The target was PhnG, a subunit of alpha-D-ribose 1-methylphosphonate 5-triphosphate synthase, part of the machinery bacteria use to break down phosphonates. Its site combined two helical stretches with a strand and the adjoining loops, presenting hydrophobic side chains among charged ones.

Target sequence: MTSGEVHEQERRKAAMAVLAHASGEDIVRLMATSGLPLDAEMLRGPECGLVTVRGRIGGGGAPFNVGEASVTRATARVASGVVGHAYALGRDKEKARLAAIADALWQEPEHQETLEAKVLAPLRQGLDQARDVKRAETAATKVDFFTMVRGED

Starting binder, a 124-residue nanobody numbered sequentially along its chain: QVQLQESGGGLVQAGGSLRLSCTVSGRTFSIILSGWFRQAAGKGREFVAAMTSDGSKTYHTDSVKGRFTISKDSAKNTMYLQMNSLKPEDTAVYYCAHLASYSSGGSDYTYYNWGQGTQVTVSS

Structure prediction before any mutation:
């Protein structure tokens, strides 16, 4: 695997992490109003299931199972034939559907810039603002669900 | 099978008002979002306003906030765009659209369904 391929895969994961943290309502609104071509065949789901949630205790503890969480997963093929995948915590089927379509569109050079400008950047800005408010409070560590799923069998 | 038909366009002086209607006929699928887009001559199609399928939330592009209002009448299966304080730059063909999903042949699909468009012209 070349250095450029590793970097591109990391950028893709980072972009999709924004969708994983954003609200389903914001994703639906921004995707649907972006002007991007959202036509797609759903090859899988959106469908709900359960996954084991892993956590770390303290600053040096090994990961361990803390319970189970609902997850919704989807796989979409867009008009070009490119396939995208997404997982969303909870039972938000439309979030998973649109995130999978976004993952496919992100892989297309002609749509990546629009997706970044119209969807990802506004979502990232909203997440940064929420983080600023939360700094005055004890922050709960969110389980890094999407990165675990993409890298595991 | 699903058809969206816009009406209510026309010529109006700057500062005037128009009310666009979008009537849906045919088989209705699971609607994710309904909305209005517009396309000025020589330009790309741009988002104007949208609402959730239950009507509980609405969204408007910044240039029309406070001037345009999206609404619906479920009994008439009709969505509206009330356009007030119209400006020449609002001149465009206006389209209603649904972002929808449906199942066919064991597969699930996501797509936009578009109307034919209605011309709005705002003279100075």
């Amino acid at each position: 695997m070349t250095s450029g391929e590793v970097h591109e895969q990391e950028r893709r994961k980072a972009a999709m992490a924004v969708l994983a943290h954003a609200s389903g309502e914001d994703i639906v609104r921004l995707m649907a109003t972006s002007g991007l071509p959202l036509d797609a065949e759903m090859l899988r789901g959106p469908e709900c299931g359960l996954v084991t949630v892993r956590g770390r205790i303290g600053g040096g503890g090994a990961p361990f199972n803390v319970g189970e969480a609902s997850v919704t997963r989807a796989t979409a093929r867009v008009a070009s034939g490119v396939v995208g995948h997404a997982y969303a915590l909870g039972r938000d089927k439309e979030k998973a559907r649109l995130a999978a379509i976004a993952d496919a569109l992100w892989q297309e050079p002609e749509h990546q810039e629009t997706l970044e400008a119209k969807v990802l950047a506004p979502l990232r800005q909203g997440l940064d603002q929420a983080r600023d408010v939360k700094r005055a409070e004890t922050a709960a560590t969110k389980v890094d669900f999407f990165t675990m799923v993409r890298g595991e069998d | 099978q699903v058809q969206l038909q816009e009406s209510g366009g026309g010529l109006v002086q700057a500062g005037g008002s128009l009310r666009l209607s979008c009537t849906v006929s045919g088989r209705t699928f699971s609607i994710i979002l309904s909305g209005w887009f517009r396309q000025a001559a020589g330009k790309g199609r741009e988002f104007v306003a949208a609402m959730t399928s239950d009507g509980s939330k609405t969204y408007h592009t910044d240039s029309v906030k406070g001037r345009f209002t999206i609404s619906k009448d479920s009994a008439k299966n009709t969505m509206y765009l009330q356009m007030n304080s119209l400006k020449p730059e609002d001149t465009a063909v206006y389209y209603c659209a649904h972002l929808a999903s449906y199942s066919s042949g064991g597969s699930d699909y996501t797509y936009y369904n578009w109307g034919q468009g209605t011309q709005v012209t705002v003279s100075s």

Every structure and binding outcome described here came from prediction, and none was measured.

In the starting model, the binder's CDR3 loop ran along the target strand, with Asp108 and Thr110 making backbone hydrogen bonds to target Met42 and Ala40, respectively. Both also engaged target Arg97. CDR1 rested against target Val28, Ala32 and Glu94, while CDR2 met target Glu25 and Arg29. Each variant was made from the running best and compared with it, beginning with this design.

The first variant combined L99E and Y111F in CDR3 and was strongly disfavored by the calculation. Binder Leu99 had rested against target Ala32 and Leu38, while Tyr111 only grazed target Asp39. The variant could not be placed reliably, so its contacts were unknown. Burying a carboxylate against nonpolar side chains is costly, which made L99E the likelier cause, although the edits were not separated.

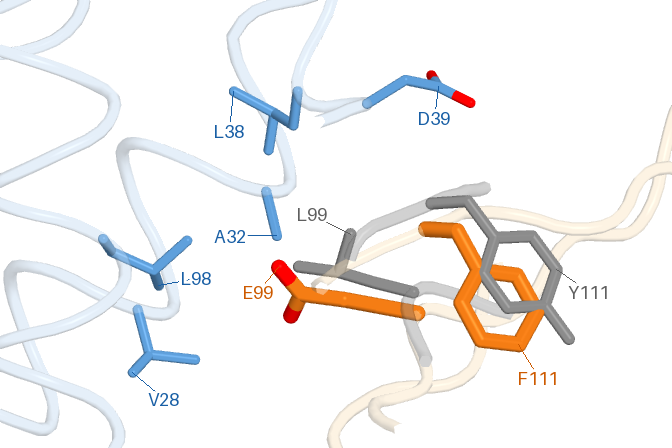
L99E and Y111F are laid onto the earlier pose, with old side chains gray, new ones orange, and target residues including Ala32, Leu38 and Asp39 blue. These views use one predicted model apiece and draw its polar contacts as dashes; only those that persist from model to model count as bonds in the text.

Y109A, also in CDR3, sharply reduced predicted binding. The binder's tyrosine had lain against target Glu41, between the two residues that paired with the target's backbone. With alanine there, no dependable complex emerged, suggesting that the ring helped seat this segment on the strand.

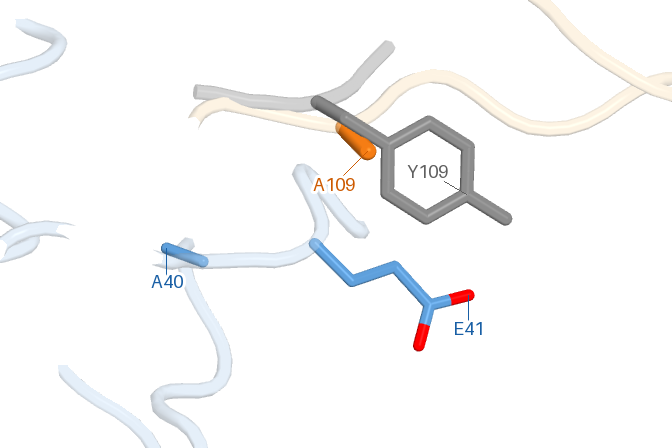
Y109A is shown with target Ala40 and Glu41.

Together, L33R in CDR1 and Y112D in CDR3 were predicted to diminish binding greatly. Binder Leu33 had covered target Val28 and Ala32, and Tyr112 had leaned on target Leu38 while hydrogen-bonding to the backbone of target Ala32. The new binding geometry was uncertain. Both edits brought charge to largely nonpolar contacts, and either could have been responsible.

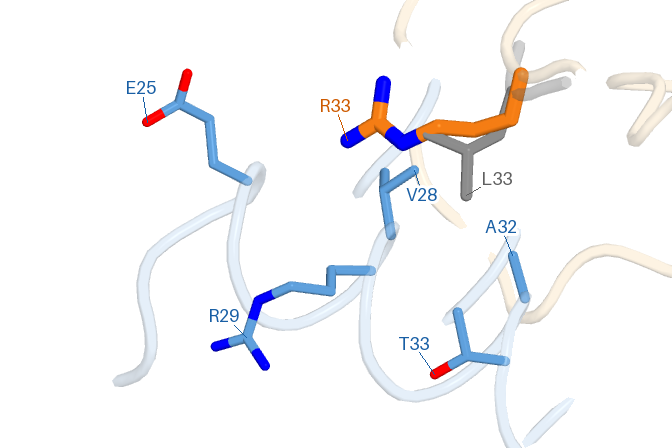
L33R is superimposed on the earlier pose near target Val28, Arg29 and Ala32.

The calculation strongly disfavored Y59R in CDR2. Binder Tyr59 had sat against target Arg29, and the variant had no trustworthy pose. An aromatic ring can lie comfortably along an arginine, whereas a second arginine probably introduced repulsion.

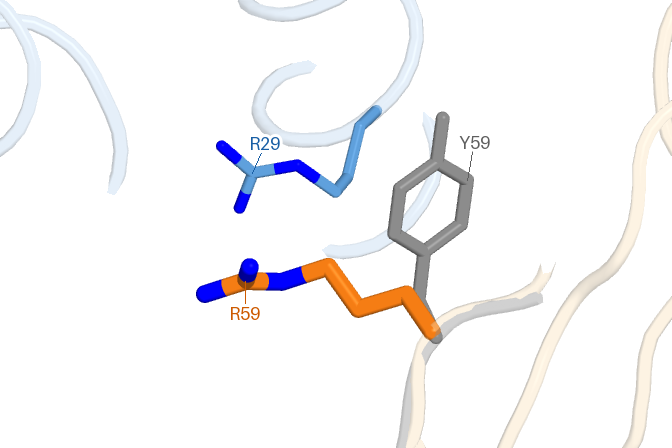
Y59R is laid onto the earlier pose beside target Arg29.

With L33Y in CDR1, predicted binding was improved. The tyrosine kept the leucine's contacts with target Val28 and Ala32 and also reached target Arg29. Elsewhere, binder Tyr59 gained a hydrogen bond to target Glu25, and binder Tyr112 a backbone hydrogen bond to target Asp39. The larger ring plausibly covered more of the helix without burying a charge. This variant became the running best.

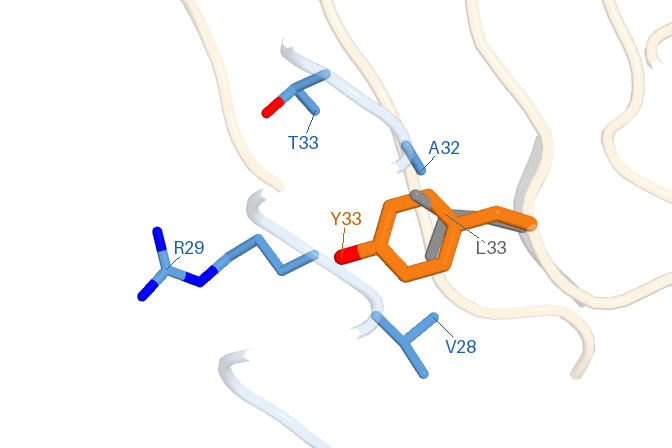
L33Y is shown against target Val28, Arg29, Ala32 and Thr33.

Pairing I32V in CDR1 with Y112K in CDR3 reduced predicted binding by a wide margin. Binder Ile32 had contacted target Glu94, and Tyr112 had engaged target Ala32, Leu38 and Asp39. No reliable pose showed what replaced these contacts. A shorter side chain at one position and a charge near a leucine at the other were both plausible liabilities.

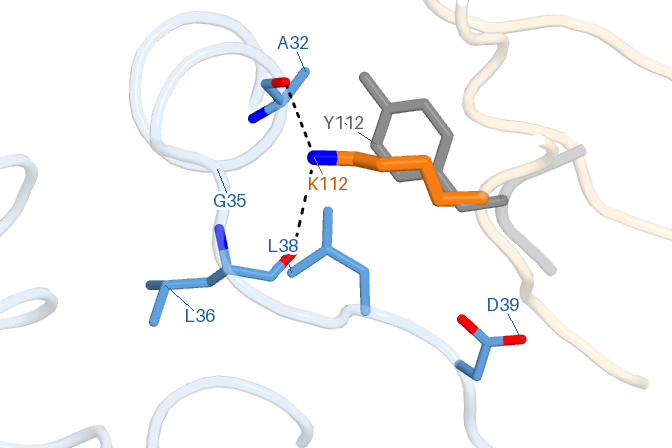
Y112K appears among target Ala32, Gly35, Leu36, Leu38 and Asp39.

Y112L on its own was favored by the calculation. The binder's leucine gave up the hydrogen bond to the backbone of target Ala32, but retained the packing against target Leu38 and the backbone hydrogen bond to target Asp39. The lost bond was evidently dispensable. A compact hydrophobic side chain may have fitted better, though no new contact explained the gain. Y112L was carried forward alongside L33Y.

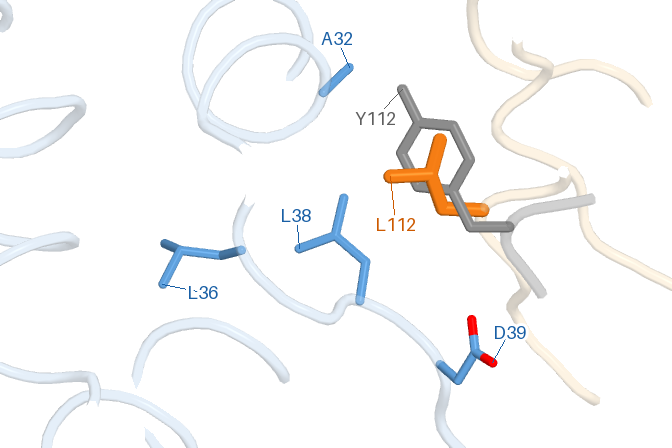
Y112L is shown with target Ala32, Leu36, Leu38 and Asp39.

The CDR3 edits S107T and Y111S were predicted to boost binding greatly. In the running best, binder Ser107 only brushed target Glu41, and threonine, with its extra methyl group, settled against it. Binder position 111 went the other way, as tyrosine had by now come to rest on target Asp39 and serine hardly reached it. Threonine's preference for extended backbones may have helped, as may the removal of a bulky ring, but neither edit was tested alone. Both entered the running best.

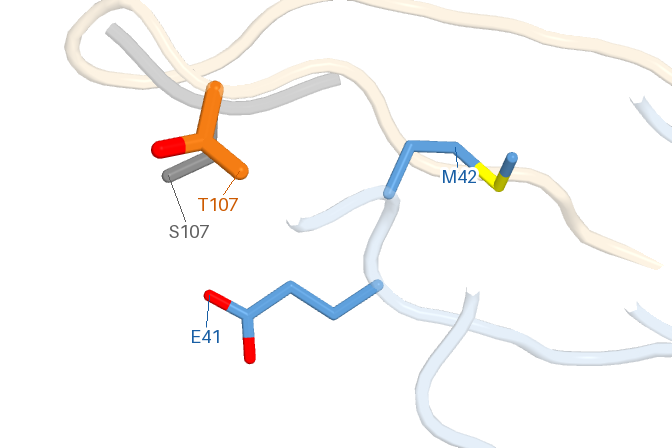
S107T is shown beside target Glu41 and Met42.

A variant carrying Y59W in CDR2 and D108E in CDR3 was heavily disfavored by the calculation. Binder Trp59 kept the contact with target Arg29 and added target Glu25. Binder Glu108 preserved the aspartate's backbone hydrogen bond and packing with target Met42, along with its salt bridge to target Arg97, which binder Ile32 now touched as well. The contacts did not explain the loss, a reminder that touching more of a target need not mean fitting it better.

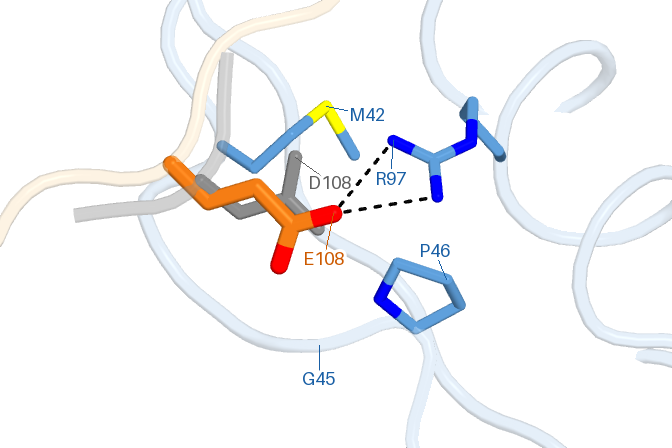
D108E is shown with target Met42, Gly45, Pro46 and Arg97.

Predicted binding was much reduced by Y109L in CDR3. Like the tyrosine, the binder's leucine lay against target Glu41, so the contacts gave no clear reason. Taken with the alanine result, this suggested that the position needed something particular to tyrosine, perhaps its flat ring or its hydroxyl.

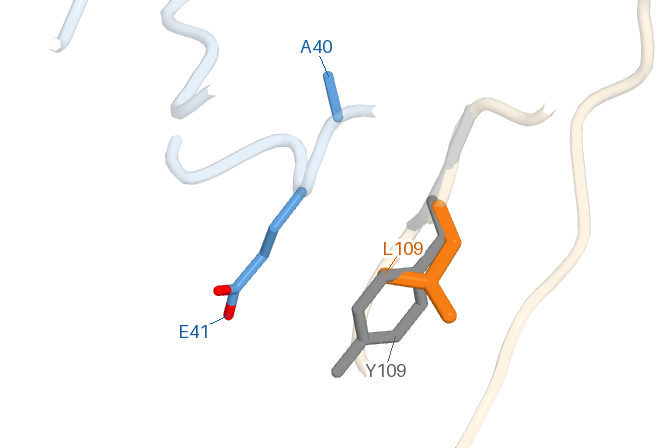
Y109L appears next to target Ala40 and Glu41.

S101E in CDR3 was predicted to diminish binding severely. Binder Ser101 had scarcely reached target Arg97, whereas the glutamate pressed against it and formed a salt bridge. However, the new charge also sat close to the like charge of target Glu94, and binder Asp108 and Thr110 lost their salt bridge and hydrogen bond to that arginine. The glutamate appeared to compete for a partner that was already well served, while adding repulsion. A new contact between binder Phe37 and target Gly35 did not compensate.

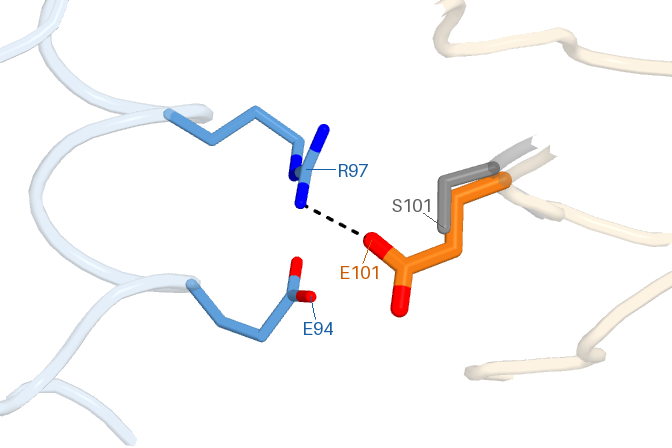
S101E is shown with target Glu94 and Arg97.

D108E alone left predicted binding essentially unchanged. The binder's longer acid again held the backbone bond and packing with target Met42 and the salt bridge with target Arg97, so either carboxylate seemed to serve. By inference, the earlier loss with Y59W and D108E came from the tryptophan, alone or in combination. The running best kept Asp108.

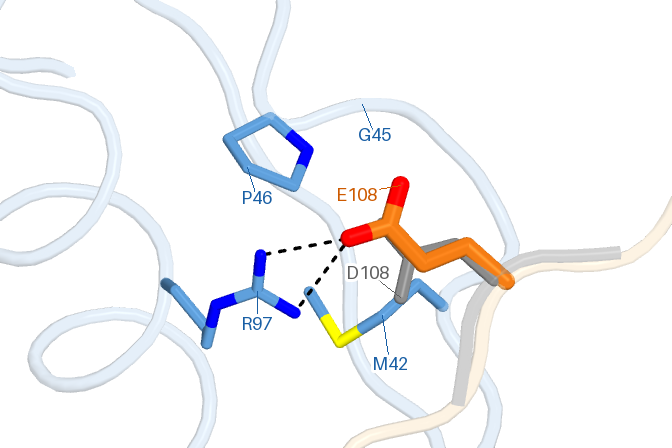
D108E appears near target Met42, Gly45, Pro46 and Arg97.

The calculation strongly disfavored the adjacent CDR3 edits Y109W and T110F. Binder Tyr109 had covered target Glu41, while Thr110 had paired with the backbone of target Ala40, hydrogen-bonded to target Arg97, and nestled against that arginine and target Ile101. The variant yielded no credible pose. Phenylalanine lacks threonine's hydroxyl, and either enlarged side chain might have crowded the strand pairing.

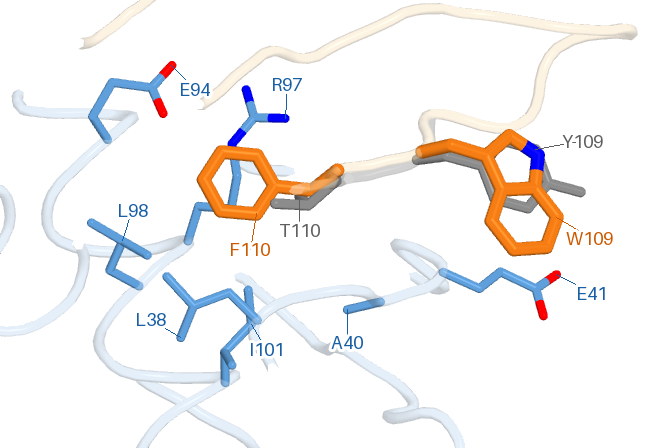
Y109W and T110F are shown among target residues including Ala40, Glu41, Arg97 and Ile101.

With I32A in CDR1, predicted binding was greatly reduced. The binder's isoleucine had rested on target Glu94, but alanine made only glancing contact. A hydrogen bond gained between binder Ser101 and target Arg97 did not offset the change. Glutamate has a nonpolar stem beneath its charged tip, and covering that stem may have required the larger side chain.

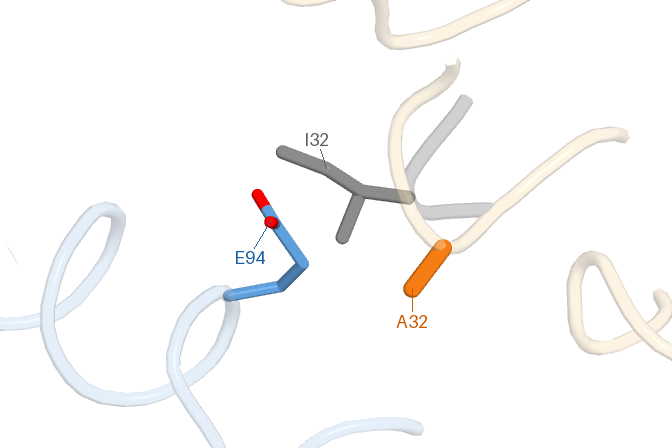
I32A is shown beside target Glu94, with the old binder laid onto the new pose.

Y59R, this time made in the updated running best, was again predicted to diminish binding sharply. Binder Tyr59 had still lain against target Arg29, and the arginine variant once more lacked a reliable pose. Gains elsewhere had not made the edit tolerable, consistent with local repulsion between positive charges.

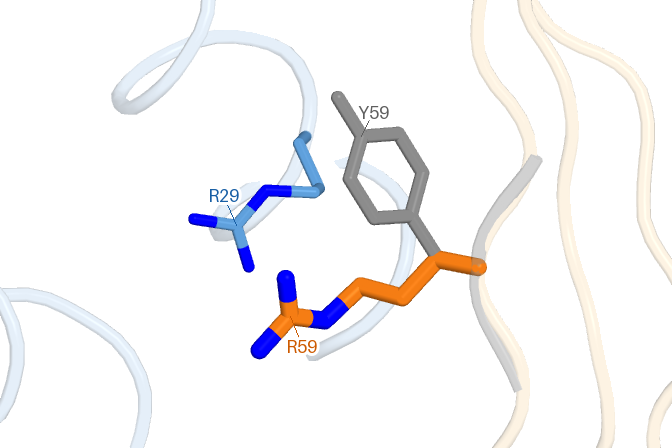
Y59R is superimposed on the earlier pose next to target Arg29.

The best design overall carried L33Y, S107T, Y111S and Y112L. Its predicted binding was greatly improved over the start, and its interface was modelled with confidence.

Final sequence: QVQLQESGGGLVQAGGSLRLSCTVSGRTFSIIYSGWFRQAAGKGREFVAAMTSDGSKTYHTDSVKGRFTISKDSAKNTMYLQMNSLKPEDTAVYYCAHLASYSSGGTDYTSLNWGQGTQVTVSS

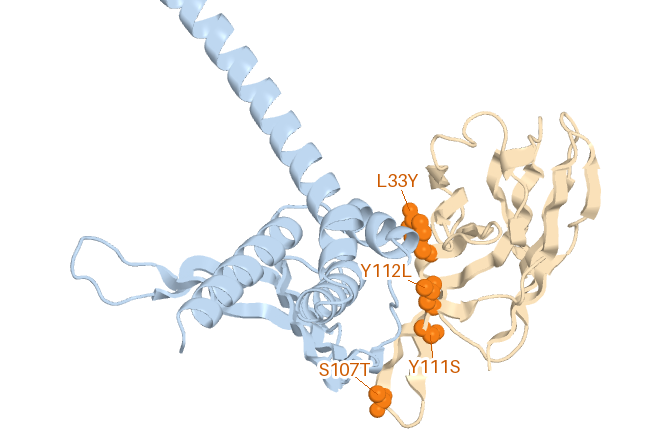
The whole final complex is shown with the target pale blue, the binder pale orange, and the side chains that differ from the start as orange spheres.

Against this target, the predictions favored a CDR3 paired with the strand at target Ala40 and Met42, with either acid at binder position 108 and threonine at 110 sharing target Arg97. Over target Glu41, they preferred tyrosine at binder position 109 to alanine or leucine, and they favored binder Thr107 and Ser111 as a pair. Leucines at binder positions 99 and 112 suited target Leu38. On the helices, the favored design placed binder Tyr33 across target Val28, Arg29 and Ala32, binder Tyr59 on target Arg29, and binder Ile32 on target Glu94. It also had a salt bridge from binder Lys57 to target Glu25, and framework Phe37 and Phe47 against target Thr33, though these positions were never varied.

The predictions argued against a positive charge facing target Arg29, an extra acid near target Glu94 and Arg97, and trimming binder positions 32 or 109. Less directly, since the evidence came from paired edits, they disfavored charges at binder positions 33, 99 and 112 and bulkier rings at 59, 109 and 110.